The target is a protein named Toxin, possibly just one domain of it.

Target sequence: MELCVNSYRLTKQAESEILDIFIYGVEQFGLRQAHFYKNEMKSCFQLLGDNPRMGRLAPAIGEGVRRHEHGSHIILYEIDGAGVLILTVVHGRSIRRLKL

Starting antibody Fv, with heavy (HC) and light (LC) chains each numbered sequentially: VH: QVQLVESGGGVVRPGRSLRLSCAASGFALFINSMNWVRQAPGKGLEWVAYISIFGMSTYYRDSVKGRFTISRDDSKNTLYLQMNSLRTEDTAVYYCARTNKRLGPGGELISKIDVWGLGTTVTVSS VL: DIVMTQSPLSLSVTPGEPASISCRSSQSLLSSKGNNYLDWYLQKPGHSPQLLIYLASKLASGVPDRFSGSGSGTEYTLKISRVEAEDVGVYYCMQNLEHPETFGQGTKLEIK

Modelled complex:
């Protein structure tokens, strides 16, 4: 059994985006709500890790890139030999404006 | 004053375990990513392990994967490294180090390892 | 893993003279947004490492402006415009683009 058992990983970009979402959430909605949204997002990453093909393919963004909606955000990810790699977490409005 | 202080180093025989601790003060650990970096006697720096904000993601160098576990307790403002099945090549000074991450105005990642601890010495010998 | 190669591995400098240290990476450290994820550290004798430069060219807080960094892609340079006695130690480059982060071998700077 490997000591690192998470079925997903984060890029450095995704980590920073999650922090920004949390800080924004604290400023707008308070600490309790920010933690709630963060925990829901963590559960969503685990769900993607457990079901790697559940997000739909987004070839316009990149070969093998998949997308999944969570709240007001879009999770972009790919599948590799170690499981799911979360590439970026962006606001859904930004994706639609860029026609991605 | 921003500070990191490691503890838990010592002299052990091969195959034994040690647990390193890193106490953070002057800043909140939970909004920072954390690293362990080691330096064998007379050698250069070698990254060992990383844990993301909120503990969502961990990474290890291949030579320690499966033997070492990085963890954090944000309520105690403390980082840990559990080292099992220690080998002589694990002999080093172990530093904990903070990665500070921010997004810049254009969405660029600004990331830097800006705070290093004092180090704690681990010696694995027969 | 990205391999980082420093040169020279040792440098002996007369006080007041410039010094230059090179770092080469086995693959580009340039991100899609145009940033170069190369950091420089100094480890003074008997001390833990300290950050000098991040993003190839940005000075860390409290670092004197006689230090500068440049480069892009796979080649990077740390320069000290006028070496002082307090600059002795071992200099490391590190790629900060991807895990596992990797260091160069180190460059020992000494005063003649």
């Amino acid at each position: 059994m490997e000591l690192c058992v998470n079925s997903y990983r984060l890029t450095k970009q995704a980590e920073s985006e999650i922090l920004d979402i949390f800080i924004y959430g604290v400023e707008q909605f308070g600490l309790r709500q920010a933690h709630f949204y963060k925990n829901e997002m963590k559960s969503c990453f685990q769900l993607l890790g457990d079901n790697p093909r559940m997000g739909r393919l987004a070839p316009a963004i990149g070969e093998g890139v998949r997308r999944h909606e969570h709240g007001s955000h879009i999770i972009l990810y790919e599948i590799d030999g170690a499981g799911v790699l979360i590439l970026t977490v962006v606001h859904g409005r930004s994706i639609r404006r860029l026609k991605l | 004053q921003v500070q990191l202080v490691e503890s838990g180093g010592g002299v052990v025989r091969p195959g034994r375990s040690l647990r390193l601790s890193c106490a953070a003060s002057g800043f909140a650990l939970f909004i920072n990513s954390m690293n362990w970096v080691r330096q064998a006697p007379g050698k250069g720096l070698e990254w060992v392990a990383y844990i993301s904000i909120f503990g969502m993601s961990t990474y290890y160098r291949d030579s320690v994967k499966g033997r070492f576990t990085i963890s954090r307790d944000d309520s105690k403002n403390t980082l840990y490294l559990q080292m099992n099945s220690l080998r002589t090549e694990d002999t080093a000074v172990y530093y904990c180090a903070r990665t500070n991450k921010r997004l810049g105005p254009g969405g660029e990642l600004i990331s830097k390892i800006d705070v290093w601890g004092l180090g704690t010495t681990v010696t694995v010998s027969s | 893993d990205i391999v980082m190669t420093q040169s020279p591995l040792s440098l002996s400098v007369t006080p007041g003279e410039p010094a230059s240290i090179s770092c080469r990476s086995s693959q580009s450290l340039l991100s899609s947004k145009g940033n170069n994820y190369l950091d420089w550290y100094l480890q003074k004798p008997g001390h833990s490492p300290q950050l000098l430069i991040y993003l190839a060219s940005k000075l860390a807080s409290g670092v004197p402006d006689r230090f500068s960094g440049s480069g892009s892609g796979t080649e990077y340079t740390l320069k000290i415009s006028r070496v002082e006695a307090e600059d002795v130690g071992v200099y490391y480059c590190m790629q900060n683009l991807e895990h596992p982060e990797t260091f160069g071998q180190g460059t020992k700077l000494e005063i003649k």

Every structure and outcome here comes from computational prediction, and none has been confirmed by experiment.

## Step 1: HC Ser57Ala

After HC Ser57Ala, is the antibody predicted to bind more or less avidly?

Less avidly, so the starting design remains the running best. This CDR-H2 serine hydrogen-bonds to the backbone of target Leu10. Alanine rests against Leu10 but lacks the hydroxyl, which probably explains the loss.

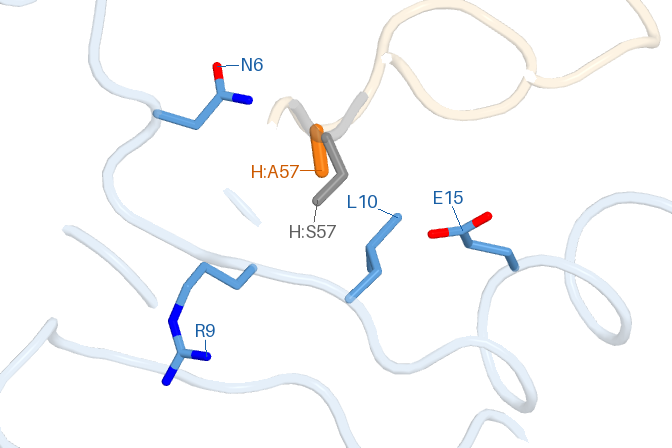
HC Ser57Ala near target Arg9, Leu10 and Glu15, with the old side chain gray, the new one orange and target residues blue. Dashes in these pictures mark polar contacts in a single prediction; the text goes by what most predictions agree on, which may be fewer bonds.

## Step 2: HC Leu109His

Is complex formation favoured or disfavoured by HC Leu109His?

Strongly favoured in the prediction, and this becomes the running best. The CDR-H3 leucine lies against target Lys12, whereas histidine meets target Ser16 and hydrogen-bonds to Asp20. LC His99 also gains a hydrogen bond to target Glu15. Either the new contacts or leucine's removal from a polar patch could be responsible.

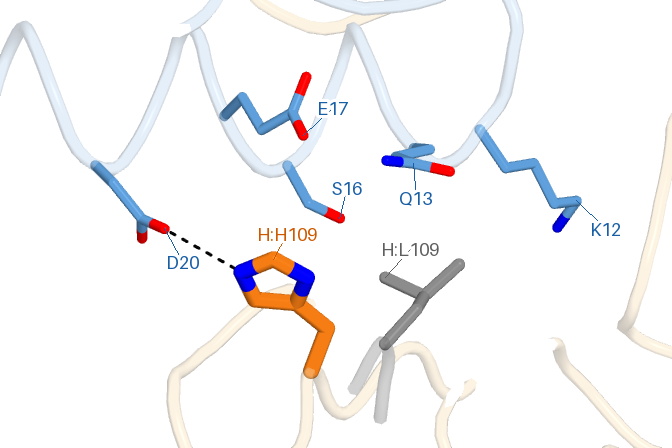
HC Leu109His with target Lys12, Ser16 and Asp20.

## Step 3: HC His109Ala

Does HC His109Ala reduce predicted affinity?

No, it stays about level, and histidine is kept. Alanine gives up target Ser16 and Asp20 but touches Gln13 and bonds to it through its own backbone, while HC Leu103 gains contacts with target Ser16, Glu17 and Asp20. The earlier gain therefore probably owes more to removing leucine than to any bond histidine makes.

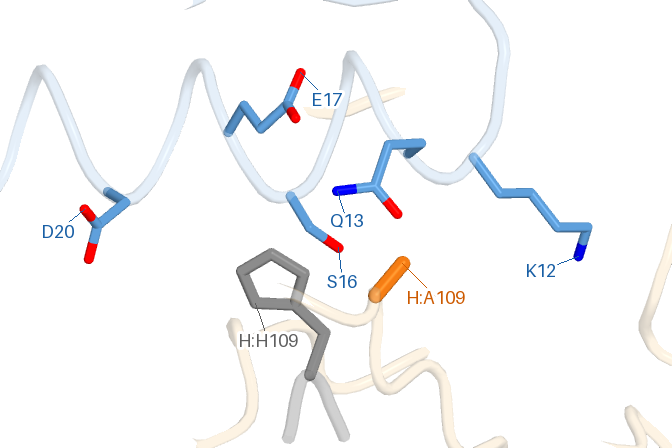
HC His109Ala with target Gln13, Ser16 and Asp20.

## Step 4: HC Tyr50Arg

The HC Tyr50Arg variant and the running best are predicted to bind about equally. True or false?

False; the variant fares far worse, and tyrosine stays. This CDR-H2 residue leans on target Glu15 and hydrogen-bonds to it. Arginine loses both interactions and brings a positive charge near target Lys12, so repulsion likely compounds the damage.

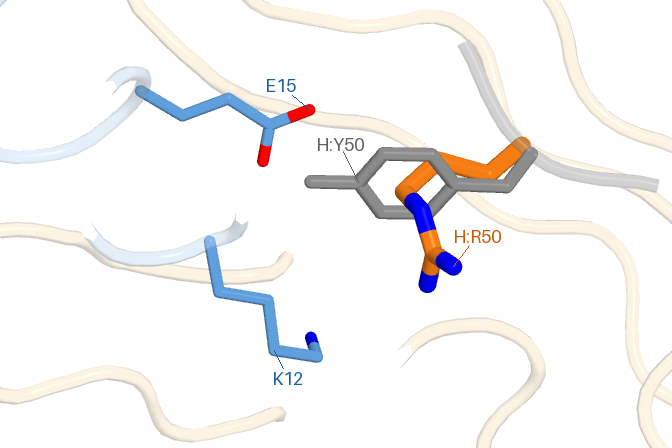
HC Tyr50Arg with target Lys12 and Glu15.

## Step 5: HC Met56Asp

After HC Met56Asp, is modelled binding more or less avid?

Much less avid, and the substitution is dropped. The CDR-H2 methionine nestles among target Tyr8, Leu10, Ile18, Lys38, Lys42 and Phe45, with backbone hydrogen bonds to Asn6 and Tyr8. The variant cannot be placed reliably, so its contacts are unknown, but burying a carboxylate in this largely hydrophobic pocket is probably costly.

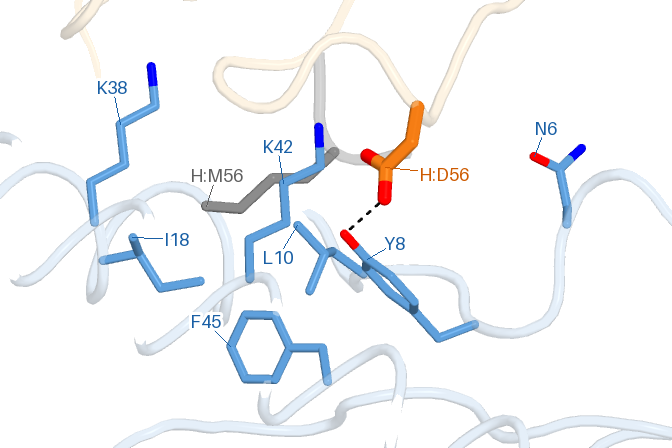
HC Met56Asp with target Tyr8, Leu10, Ile18 and Phe45.

## Step 6: LC Glu101Tyr

Does LC Glu101Tyr favour or disfavour the computed complex?

It strongly disfavours it, so glutamate stays. This CDR-L3 residue forms a salt bridge with target Lys12, which a bulky, neutral tyrosine cannot reproduce. That is the likely cause, although the variant yields no dependable binding geometry to inspect.

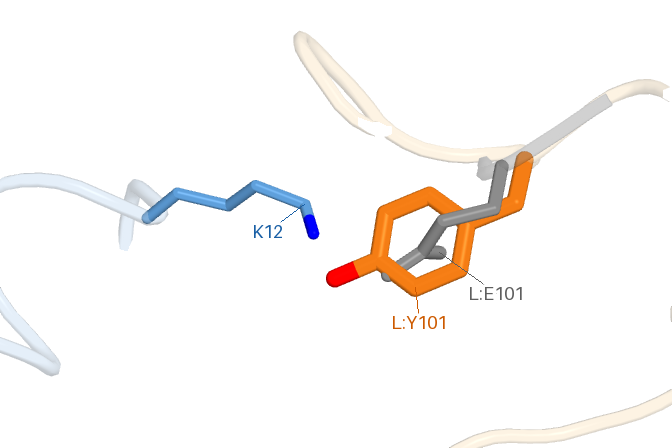
LC Glu101Tyr with target Lys12, the variant laid onto the earlier design's pose.

## Step 7: LC Leu97Asp

Does LC Leu97Asp reduce the expected affinity?

No, it leaves it much as it is, and leucine is retained. Both residues only graze target Lys12 from CDR-L3. Aspartate forms no salt bridge, suggesting that an opposite charge needs suitable placement to help.

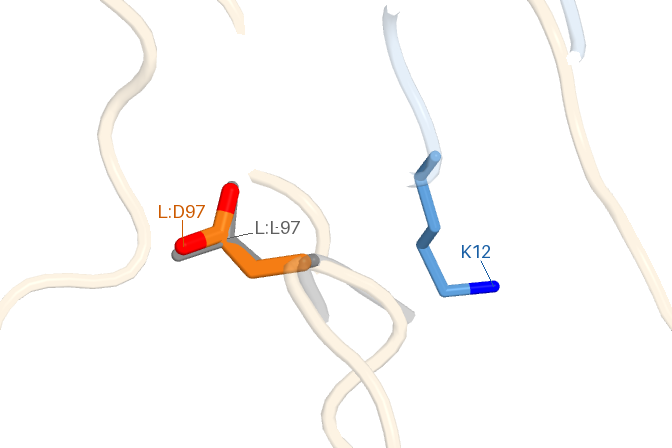
LC Leu97Asp with target Lys12.

## Step 8: HC Met56Gly

HC Met56Gly leaves predicted binding about equal to that of the running best. True or false?

False; it is far weaker, and methionine stays. Glycine has no side chain to fill the pocket around target Leu10, Ile18 and Phe45, and no trustworthy arrangement of the complex emerges. Since glycine adds no charge, losing methionine appears harmful in itself, perhaps aggravated by a more flexible loop.

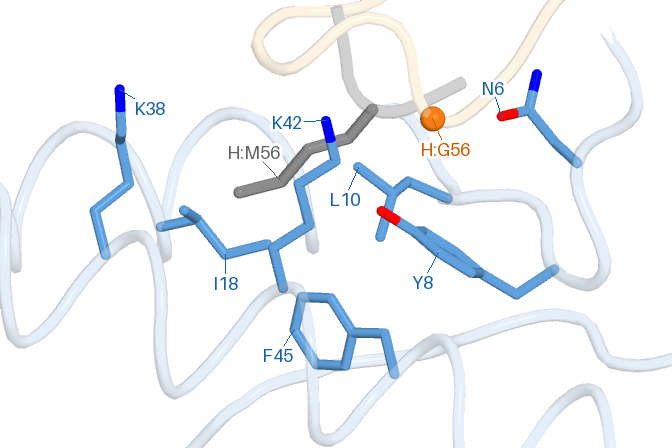
HC Met56Gly with target Leu10, Ile18 and Phe45.

## Step 9: HC Lys101Gln

After HC Lys101Gln, should the antibody bind more or less avidly?

More avidly, by the prediction, making this the running best. In CDR-H3, a salt bridge to target Glu15 becomes a hydrogen bond. HC Leu103 gains contacts with target Ser16, Glu17 and Asp20, while HC His109 loses its bond to Asp20. Glutamine may satisfy Glu15 at a lower cost in shedding water, and without a positive charge near target Lys12.

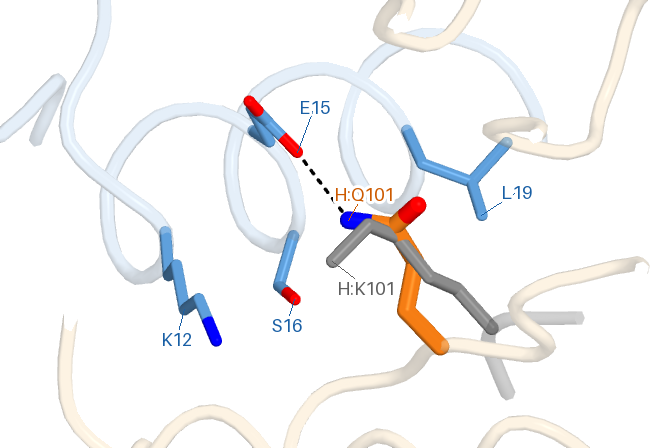
HC Lys101Gln with target Lys12, Glu15 and Ser16.

## Step 10: HC Ser52Ile

Is complex formation predicted to be favoured or disfavoured by HC Ser52Ile?

Disfavoured, so serine stays. It sits against target Glu15, and isoleucine additionally reaches Leu10. However, HC Tyr50, Met56 and Ser57 lose their packing against target Glu15, Tyr8 and Leu10, respectively. The branched side chain seems to crowd its CDR-H2 neighbours.

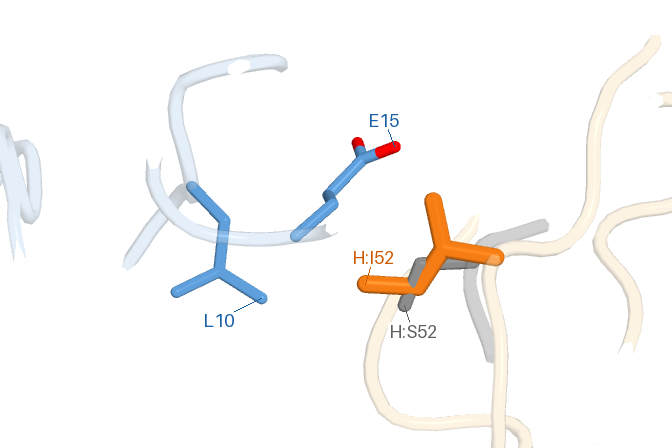
HC Ser52Ile with target Leu10 and Glu15.

## Step 11: HC Gly55Asp

Does HC Gly55Asp lower the computed affinity?

No, it is essentially unchanged, and glycine is kept. Glycine skims target Asn6, and aspartate only brushes Asn6 and Lys42. Shifts elsewhere may cancel: HC Phe54 gains a backbone hydrogen bond to target Lys42, for example, while HC Ile31 loses contact with target Leu19.

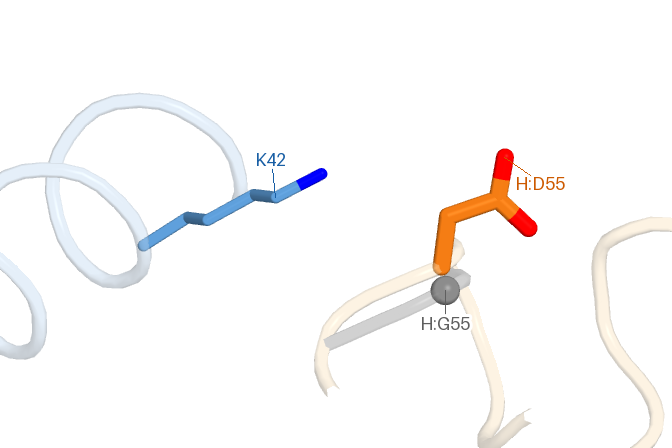
HC Gly55Asp with target Lys42.

## Step 12: HC Leu103Tyr

The HC Leu103Tyr variant roughly matches the running best in modelled binding. True or false?

False; it does far worse and is discarded. Leucine lies along target Ser16, Glu17 and Asp20, whereas tyrosine offers only a hydrogen bond to Glu17. HC Gly107 and His109 also lose their backbone bonds to target Gln13, suggesting that the ring displaces CDR-H3 from the helix.

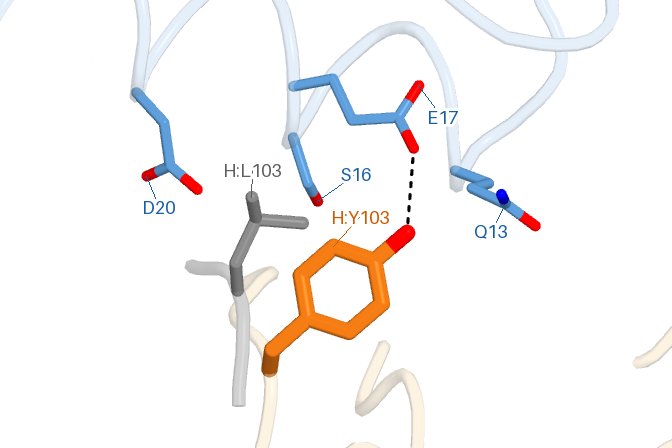
HC Leu103Tyr with target Gln13, Ser16, Glu17 and Asp20.

## Step 13: HC Ile53Trp

After HC Ile53Trp, is binding expected to be more or less avid?

Less avid, so isoleucine remains. It contacts target Ile18 and Leu19. Tryptophan keeps both, reaches Phe22 and Lys38, and hydrogen-bonds to the backbone of Glu15. Yet HC Phe30 loses target Phe22 and His35, and HC Ser52 loses target Glu15. The large ring probably costs its neighbours more than it contributes.

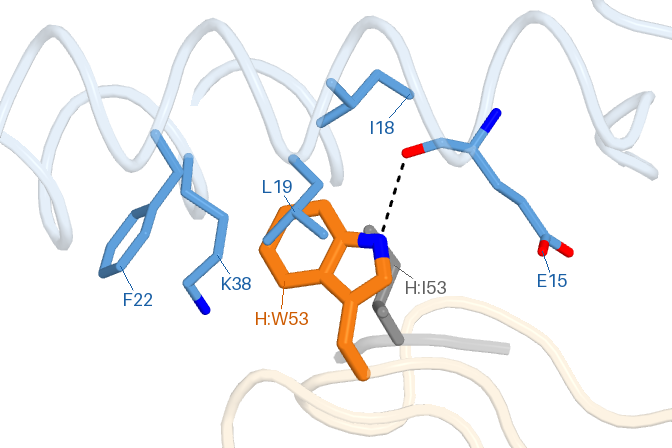
HC Ile53Trp with target Glu15, Ile18, Leu19, Phe22 and Lys38.

## Step 14: HC Phe54Glu

Is formation of the modelled complex favoured or disfavoured by HC Phe54Glu?

Disfavoured, and phenylalanine stays. Its ring rests against target Ile18, Phe22 and Lys38. Glutamate retains only Lys38, forming a salt bridge, and HC Gln101 loses its bond to target Glu15. The charge pair apparently cannot repay these losses.

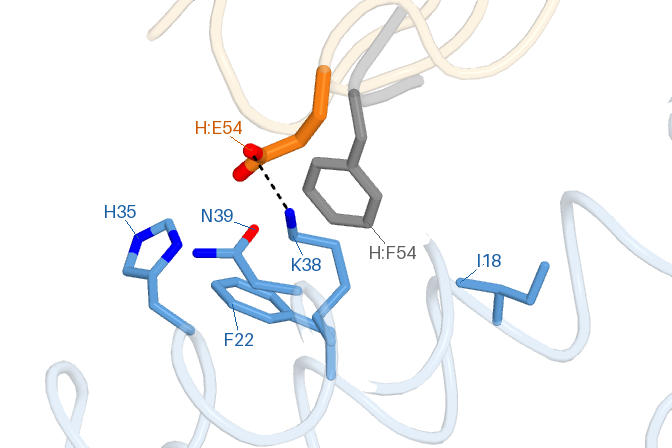
HC Phe54Glu with target Ile18, Phe22 and Lys38.

## Step 15: HC Met56Gly

With HC Gln101 now present, the HC Met56Gly variant and the running best bind about equally. True or false?

False; the variant is predicted to bind worse, though the drop is smaller than in step 8, and methionine is retained. Glycine preserves the backbone hydrogen bond to target Asn6 but loses all the pocket contacts, again pointing to the side chain's importance.

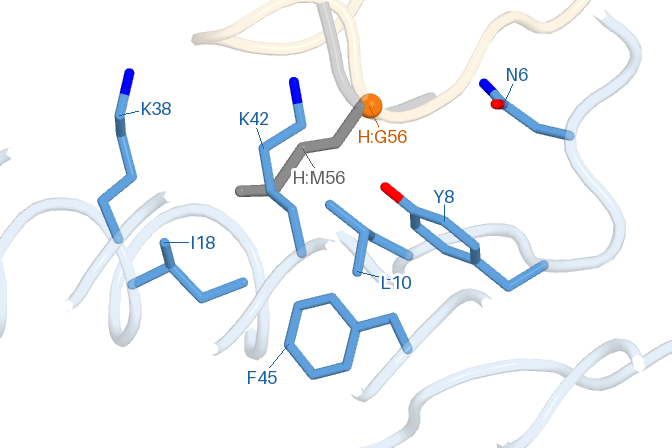
HC Met56Gly with target Asn6, Leu10, Ile18 and Phe45.

## What the target wants

The best design overall carries HC Lys101Gln/Leu109His and is predicted to bind far better than the start, with a confidently modelled interface.

Final sequence: VH: QVQLVESGGGVVRPGRSLRLSCAASGFALFINSMNWVRQAPGKGLEWVAYISIFGMSTYYRDSVKGRFTISRDDSKNTLYLQMNSLRTEDTAVYYCARTNQRLGPGGEHISKIDVWGLGTTVTVSS VL: DIVMTQSPLSLSVTPGEPASISCRSSQSLLSSKGNNYLDWYLQKPGHSPQLLIYLASKLASGVPDRFSGSGSGTEYTLKISRVEAEDVGVYYCMQNLEHPETFGQGTKLEIK

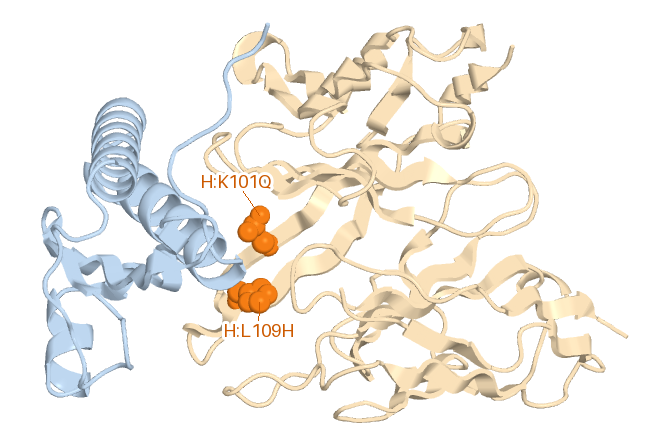
The final complex, with the target pale blue, the binder pale orange and the side chains changed by HC Lys101Gln/Leu109His as orange spheres.

The predictions favour a hydrophobic CDR-H2 anchor: HC Met56 in the pocket around target Leu10, Ile18 and Phe45, with HC Ile53 and Phe54 covering target Ile18, Leu19 and Phe22. Beside it, they favour a small residue at HC 52 and a hydroxyl at HC 57 for the backbone of target Leu10.

On the polar side, the preferred partners are acidic LC Glu101 for target Lys12, and the neutral hydrogen-bond donors HC Tyr50 and Gln101 for target Glu15. Leucine suits HC 103, along the target helix, while histidine or alanine serves better than leucine at HC 109.

The predictions argue against emptying the methionine pocket, putting acids at HC 54 or 56, placing arginine at HC 50, or adding bulk at HC 52, 53 or 103. Aspartate at the peripheral positions HC 55 and LC 97 is tolerated but brings no predicted gain.